# Changes to a nanobody against an ArsR/SmtB family transcription factor

The target was a metalloregulator ArsR/SmtB family transcription factor from an unclassified Spirosoma.

Target sequence: MPNLSIDRAADVLKAVAHPSRIRIVLALTQQASINVSSLQQQLQLEQSLLSQHLTKLKDKKILISQRQGSEIYYSLADPTVVDVLQLMLILTESKRKHRV

Starting nanobody binder, numbered sequentially: QVQLVESGGGLVQAGGSLRLSCAASGRISSNGTIGWFRQAQGKEREFVATILRGGGRTYYTNSVKGRFTISRDDATNTVYLQMNSLKPEDTAIYYCAALVVGYGDDSGEFEVQFYWGQGTQVTVSS

All structures, and all judgments of whether binding rose, fell or held, were computed rather than measured.

1. The first design combined T33I in CDR1 with F114K in CDR3. Binder Thr33 had hydrogen-bonded to target Gln86 and touched Ile90, while binder Phe114 lay against target Leu89, Ile90 and Glu93. Judged against the starting design, the pair diminished predicted binding. The pose shifted, Ile33 met Gln86 without a hydrogen bond, and Lys114 bonded to the target backbone at Ile90 and Thr92. A charge may have suited this largely nonpolar patch poorly.

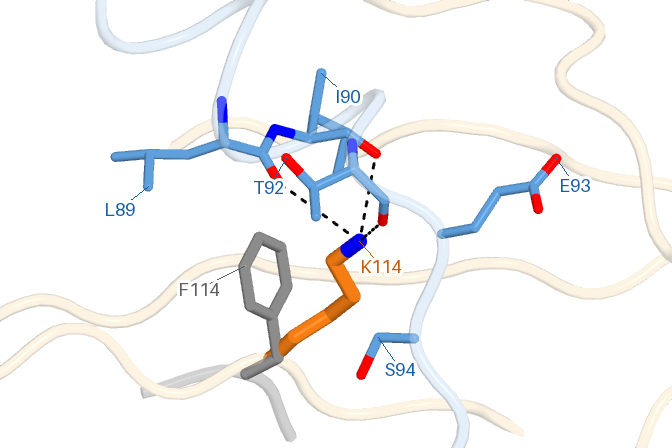
F114K beside target Leu89, Ile90 and Glu93, with the old side chain gray, the new one orange and target residues blue. Only one of the repeated predictions is pictured each time, with dashes for its possible hydrogen bonds; only those that persist from model to model count as bonds in the text.

2. T33F was paired with E109W in CDR3, where binder Glu109 had only grazed target Gln42 and Gln44. Thr33 again began beside target Gln86 and Ile90. The variant's predicted engagement with the target faded. Trp109 rested on Gln44, but Phe33 lost the hydrogen bond to Gln86 and scarcely reached it. Binder framework contacts with target Leu91 and Glu93 also disappeared, suggesting that the added bulk was poorly accommodated.

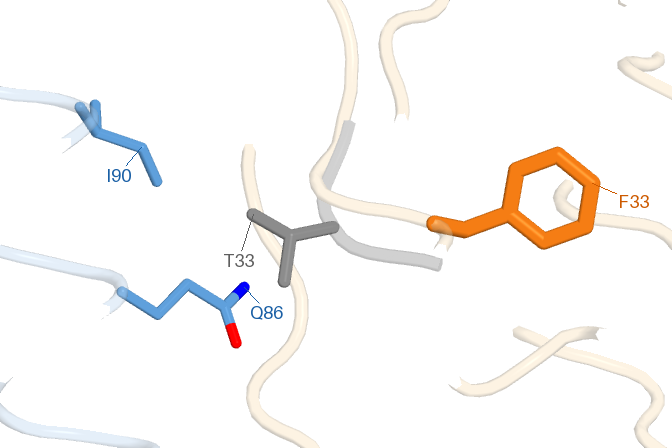
T33F with target Gln86 and Ile90.

3. R53G removed a CDR2 side chain that had touched target Thr29, and E109I replaced the glutamate near target Gln42 and Gln44. With both applied, predicted binding went up, and this design became the running best. Ile109 settled against Gln44, while Gly53 only brushed target Gln86. Binder Tyr103 gained a hydrogen bond to Gln42, although some contacts with target Ile90 and Leu26 were lost. Removing the long arginine may have let the loops seat better, but neither change was isolated.

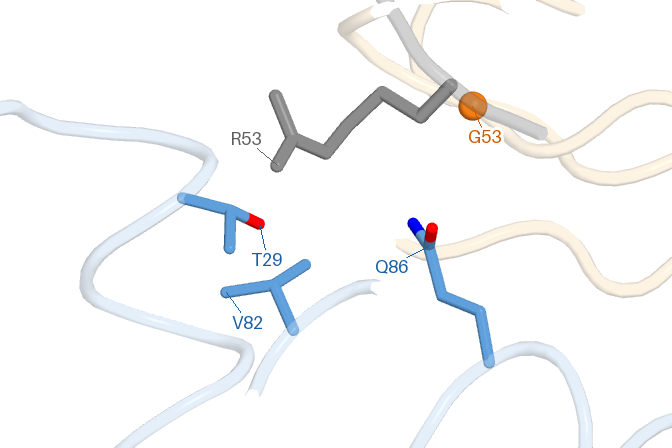
R53G with target Thr29, Val82 and Gln86.

4. G53L and I109H revisited both positions, where the binder's glycine skimmed target Gln86 and its isoleucine lay on Gln44. The resulting interface was predicted to be less stable. Leu53 found no lasting partner, and His109 kept the Gln44 contact. Binder Asn31 even gained a bond to the backbone of target Thr29, so the contacts did not readily explain the decline.

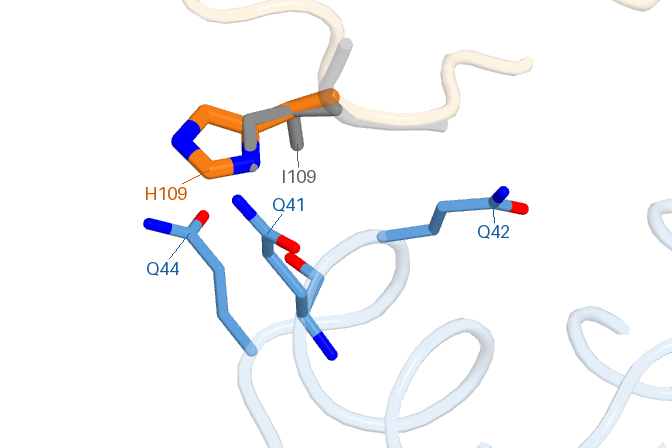
I109H with target Gln41, Gln42 and Gln44.

5. Y59F removed the hydroxyl from a CDR2 ring resting on target Leu87, and A98V enlarged a CDR3 residue with no regular target contact. Judged against the running best, they made essentially no difference to predicted binding and were not kept. Phe59 still covered Leu87, and Val98 stayed out of contact. The hydroxyl therefore appeared dispensable.

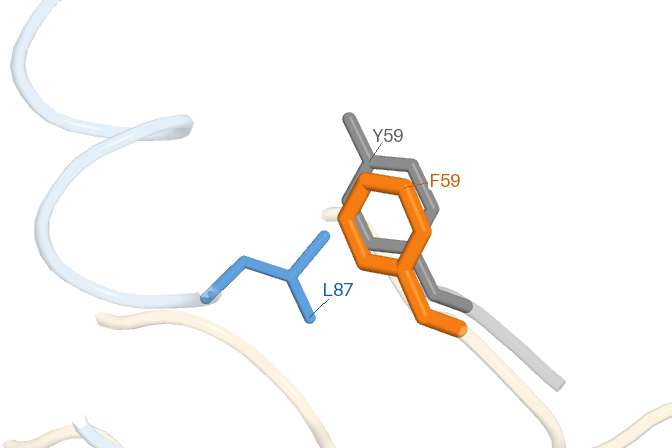
Y59F with target Leu87.

6. N31F altered a CDR1 residue at the fringe of target Thr29 and Gln86, while F114H replaced the ring over target Leu89, Ile90 and Glu93. Engagement was predicted to weaken. Phe31 lay on Thr29 and bonded to Gln86 through its backbone. His114 hydrogen-bonded to Glu93 and reached target Arg96, but left Leu89 and Ile90. That loss of nonpolar cover, along with binder Tyr103's lost bond to target Gln42, may have outweighed the gains.

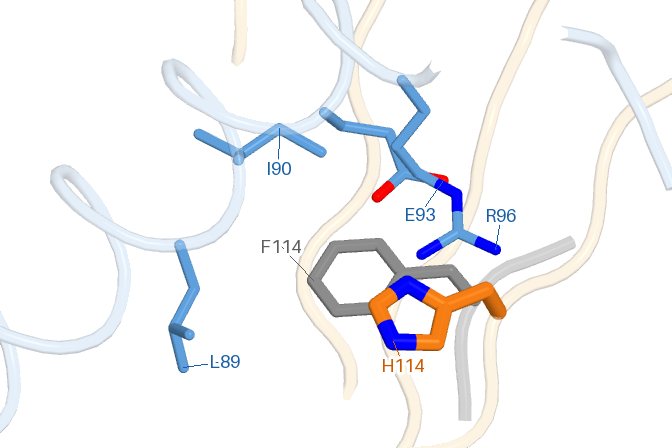
F114H with target Leu89, Ile90, Glu93 and Arg96.

7. Y103L and F110H both lay in CDR3. Binder Tyr103 had touched target Gln30 and hydrogen-bonded to Gln42. Binder Phe110 had contacted target Arg23, Leu26, Ala27 and Leu43, with backbone bonds to Arg23 and Gln42. Predicted binding went down sharply. Leu103 hardly reached its partners, and His110 retained hydrogen bonds but left Leu26 and Ala27. A polar ring was probably a poor match for this hydrophobic site.

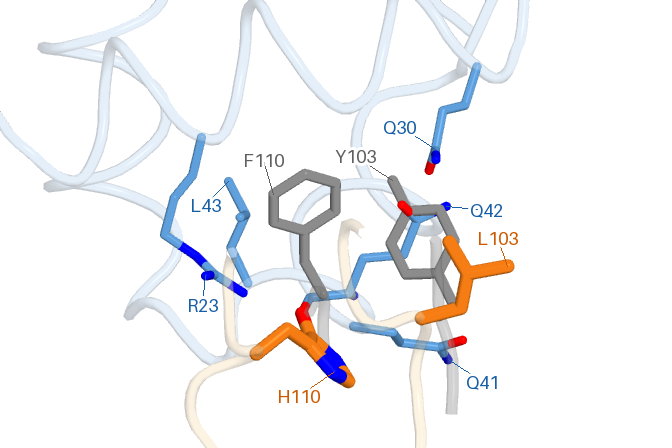
F110H and Y103L with target Arg23, Gln30, Gln42 and Leu43, the old binder laid onto the new pose.

8. S107T changed a CDR3 residue without a steady partner, and F110Y added a hydroxyl to the ring among target Arg23, Leu26, Ala27 and Leu43. The modelled interface was less stable. Thr107 remained unengaged, while Tyr110 lost Arg23 and Leu26, and binder Tyr103 lost its hold on target Gln30 and Gln42. As with histidine, added polarity at position 110 was the likelier cause.

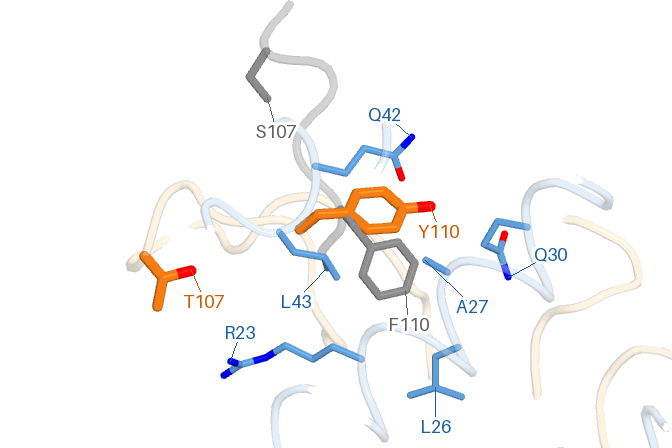
F110Y and S107T with target Arg23, Leu26, Ala27 and Leu43.

9. N31D placed an acid near target Thr29 and Gln86, and L99Y enlarged a CDR3 residue lying against target Gln86 and Leu89. Compared with the running best, the changes reduced predicted binding. Asp31 hydrogen-bonded to target Gln30 and, through its backbone, to Gln86. Tyr99 exchanged Gln86 for target Ile90. These contacts gave no clear reason for the loss.

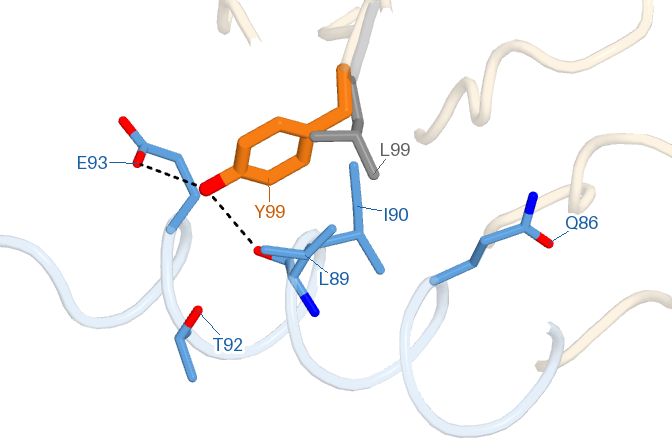
L99Y with target Gln86, Leu89 and Ile90.

10. G35K added a long, charged side chain in CDR1, where glycine had been just within reach of target Ile90. L99M replaced the leucine on target Gln86 and Leu89. Predicted engagement fell steeply, and the complex could not be modelled with confidence. Lysine may have lacked room beside the hydrophobic Ile90, although the methionine could not be excluded as a cause.

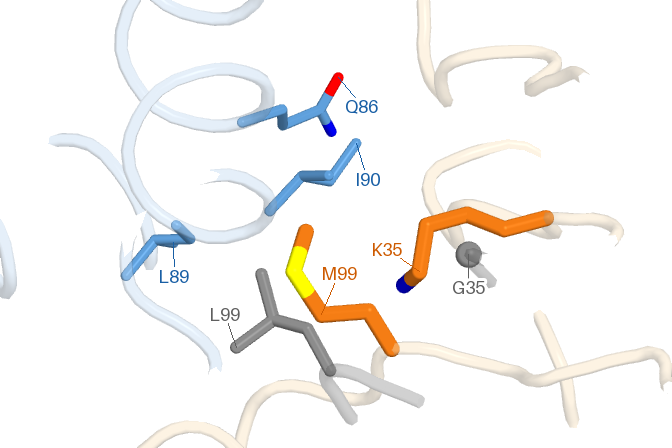
L99M and G35K with target Gln86, Leu89 and Ile90.

11. G32D changed a CDR1 residue with no persistent contact, and V101T introduced a hydroxyl where CDR3 met target Gln30. Predicted binding rose, and both changes were carried forward. Thr101 kept the contact and added a hydrogen bond to Gln30, which Asp32 also approached. Binder Phe110 gained Gln30 but stopped lying against target Arg23. Polar partners plausibly suited the glutamine's amide.

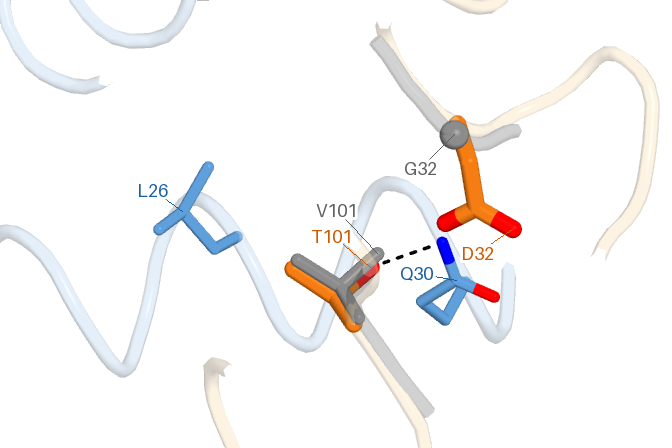
V101T and G32D with target Leu26 and Gln30.

12. G53A added a methyl group beside target Gln86, and S107N replaced a serine that now grazed target Gln41. The interface was computed to be less stable. Ala53 remained marginal to Gln86, Asn107 had no steady partner, and binder Leu52 lost Gln86, although binder Thr33 bonded to it. Given the earlier leucine result, position 53 may have needed glycine's small size or backbone freedom.

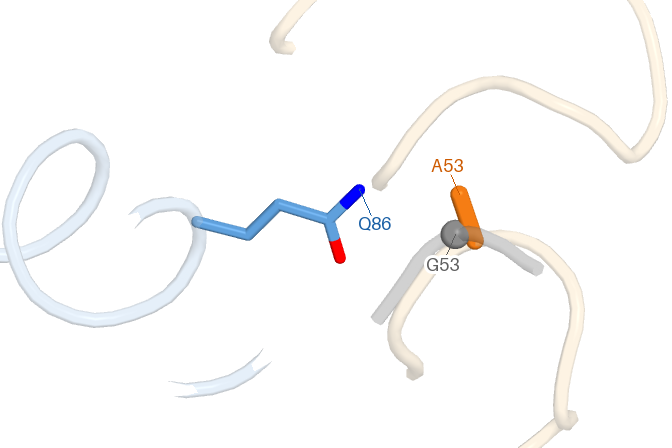
G53A with target Gln86.

13. T33A shortened the binder residue on target Ile90. F110L replaced the ring that now touched target Leu26, Ala27, Gln30, Gln42 and Leu43. Judged against the running best, the pair improved predicted binding and was retained. Ala33 lay against target Gln86. Leu110 contacted Arg23, Ala27 and Leu43 and kept the backbone bond to Gln42. Binder Asn31 gained bonds to target Thr29 and Gln86, while Thr101 lost its bond to Gln30. Smaller nonpolar residues may have allowed a closer fit.

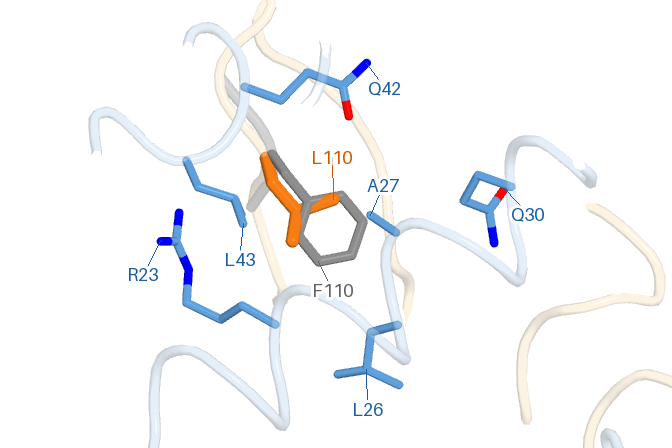
F110L with target Arg23, Leu26, Ala27, Gln42 and Leu43.

14. G53A was next combined with Y59H. The backbone of binder Gly53 now hydrogen-bonded to target Gln86, and Tyr59 still rested on target Leu87. The variant's predicted engagement declined. Both contacts survived, leaving the result unexplained by them. Histidine may have been too polar for Leu87, but replacing Gly53 had already accompanied losses.

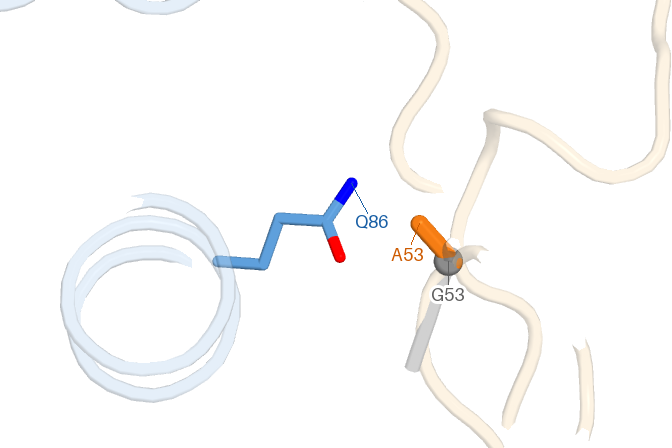
G53A with target Gln86.

15. G55T added a side chain at a CDR2 position with no stable contact, and V112I lengthened the CDR3 residue on target Leu26. Predicted binding went up, giving a new running best. Thr55 touched target Pro79 and hydrogen-bonded to Asp83 through both side chain and backbone. Ile112 covered Leu26 and reached target Arg23, although binder Leu110 lost its backbone bond there. Binder Ser29 and Arg45 gained bonds to target Gln30 and His98, respectively. A hydroxyl for the acid and extra carbon for the leucine could both have helped.

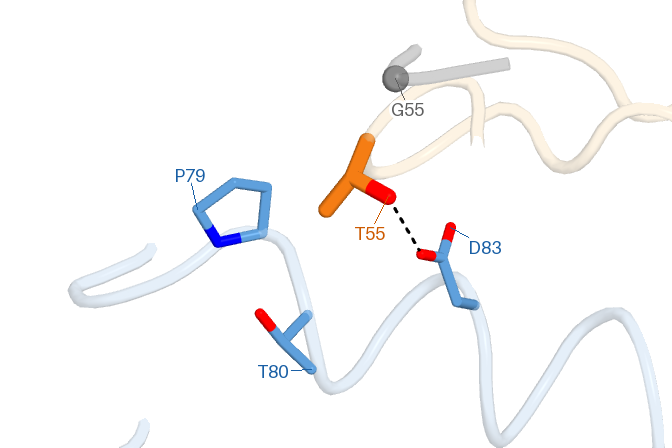
G55T with target Pro79, Thr80 and Asp83.

16. Y103L removed a tyrosine now bonded to target Gln42 and the Ala27 backbone. F114L replaced the ring on target Leu89, Ile90 and Glu93. The interface was predicted to be about as stable as before, and neither change was adopted. Leu103 kept only its contact with Gln42, and Leu114 only Glu93. Binder Leu99 picked up Ile90, perhaps compensating.

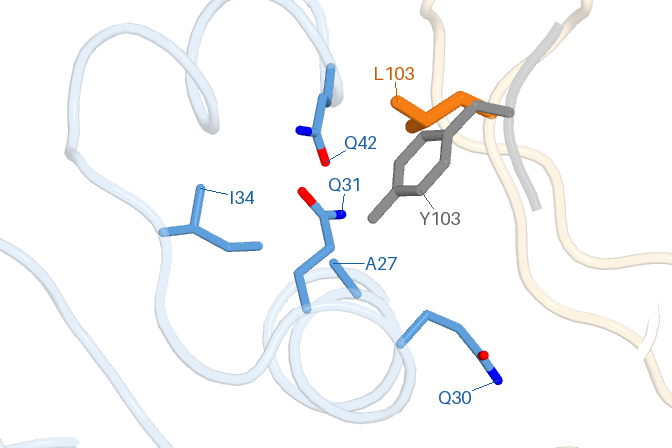
Y103L with target Ala27, Gln30 and Gln42.

17. L52R altered the CDR2 leucine against target Asp83, Gln86 and Leu87, and F114R replaced the ring on target Leu89, Ile90 and Glu93. Relative to the running best, predicted binding was greatly diminished. Arg52 formed a salt bridge with Asp83, and Arg114 with Glu93. However, Arg52 left Gln86 and Leu87, Arg114 met Leu89 only through a backbone bond, and binder Thr50 lost Ile90. The charge pairs apparently could not replace nonpolar packing.

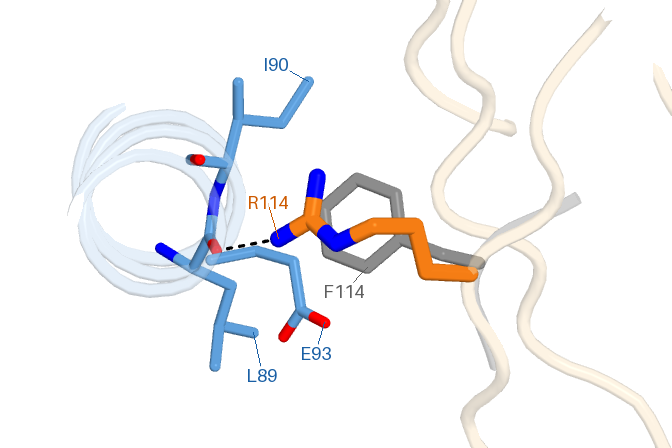
F114R with target Leu89, Ile90 and Glu93.

18. N31S shortened a binder residue bonded to the target Thr29 backbone and to Gln86, while Y103L again removed the tyrosine bonded to target Ala27 and Gln42. Predicted engagement remained steady, and the running best stood. Ser31 reproduced the asparagine's contacts, and Leu103 still touched Gln42. A small polar residue seemed sufficient at position 31.

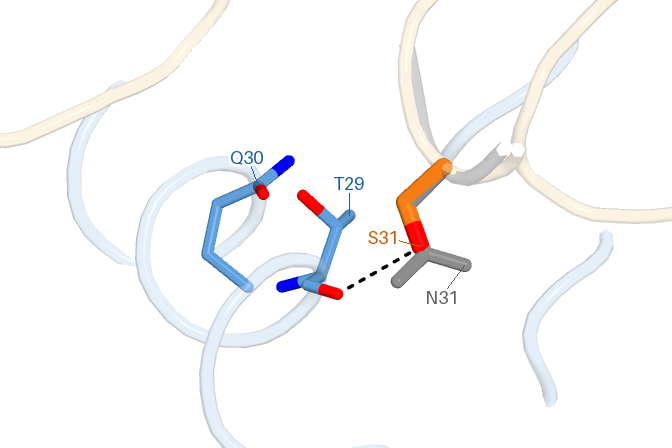
N31S with target Thr29 and Gln30.

19. R57G removed a CDR2 side chain that only skirted target Asp83, accompanied by Y103L beside target Ala27 and Gln42. Predicted binding stayed flat, and the changes were not kept. Gly57 remained marginal, Leu103 rested on Gln42, and binder Arg45 lost its bond to target His98. Neither Arg57 nor the tyrosine's hydrogen bonds appeared essential in this background.

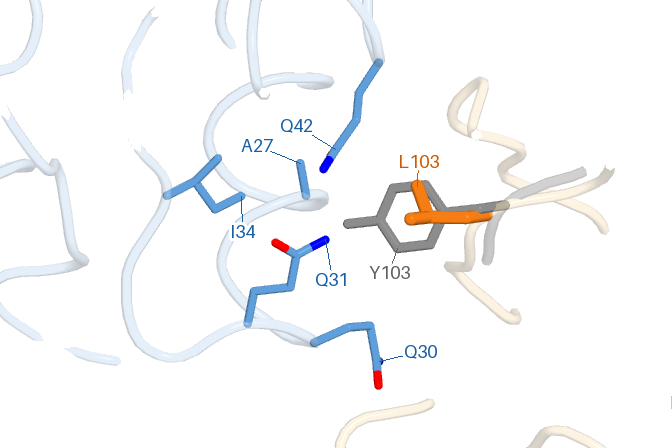
Y103L with target Ala27, Gln30 and Gln42.

Design 15 was the best overall, carrying G32D, T33A, R53G, G55T, V101T, E109I, F110L and V112I. Its interface was modelled with confidence, and its predicted binding was far better than that of the start.

Final sequence: QVQLVESGGGLVQAGGSLRLSCAASGRISSNDAIGWFRQAQGKEREFVATILGGTGRTYYTNSVKGRFTISRDDATNTVYLQMNSLKPEDTAIYYCAALVTGYGDDSGILEIQFYWGQGTQVTVSS

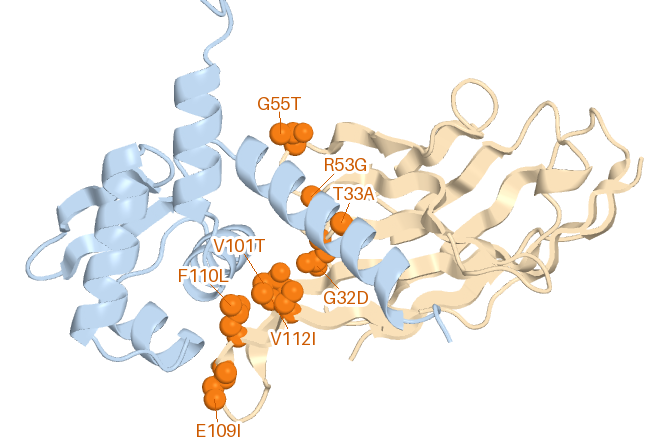
The final complex, with the target pale blue, the binder pale orange and changed side chains as orange spheres.

Because changes came in pairs, individual preferences remained inferences. The predictions favored nonpolar cover of two helical patches on the target. Leu87, Leu89, Ile90 and Leu91 were covered by binder Phe37, Phe47, Thr50, Leu52, Tyr59, Leu99 and Phe114. Target Arg23, Leu26, Ala27 and Leu43 suited aliphatic residues at binder positions 110 and 112, with Ile109 alongside on target Gln44.

Around these patches, the predictions favored short polar groups: binder Thr55 for target Asp83, Asn31 or Ser31 for Thr29, and Asp32 and Thr101 near Gln30. Beside target Gln86, glycine at binder position 53 and alanine at 33 fared best, while positions 57 and 103 were tolerant. The predictions disfavored bulk at 33, 35 or 53, polar rings at 110, and polar or charged replacements for Leu52 and Phe114, even when these formed salt bridges.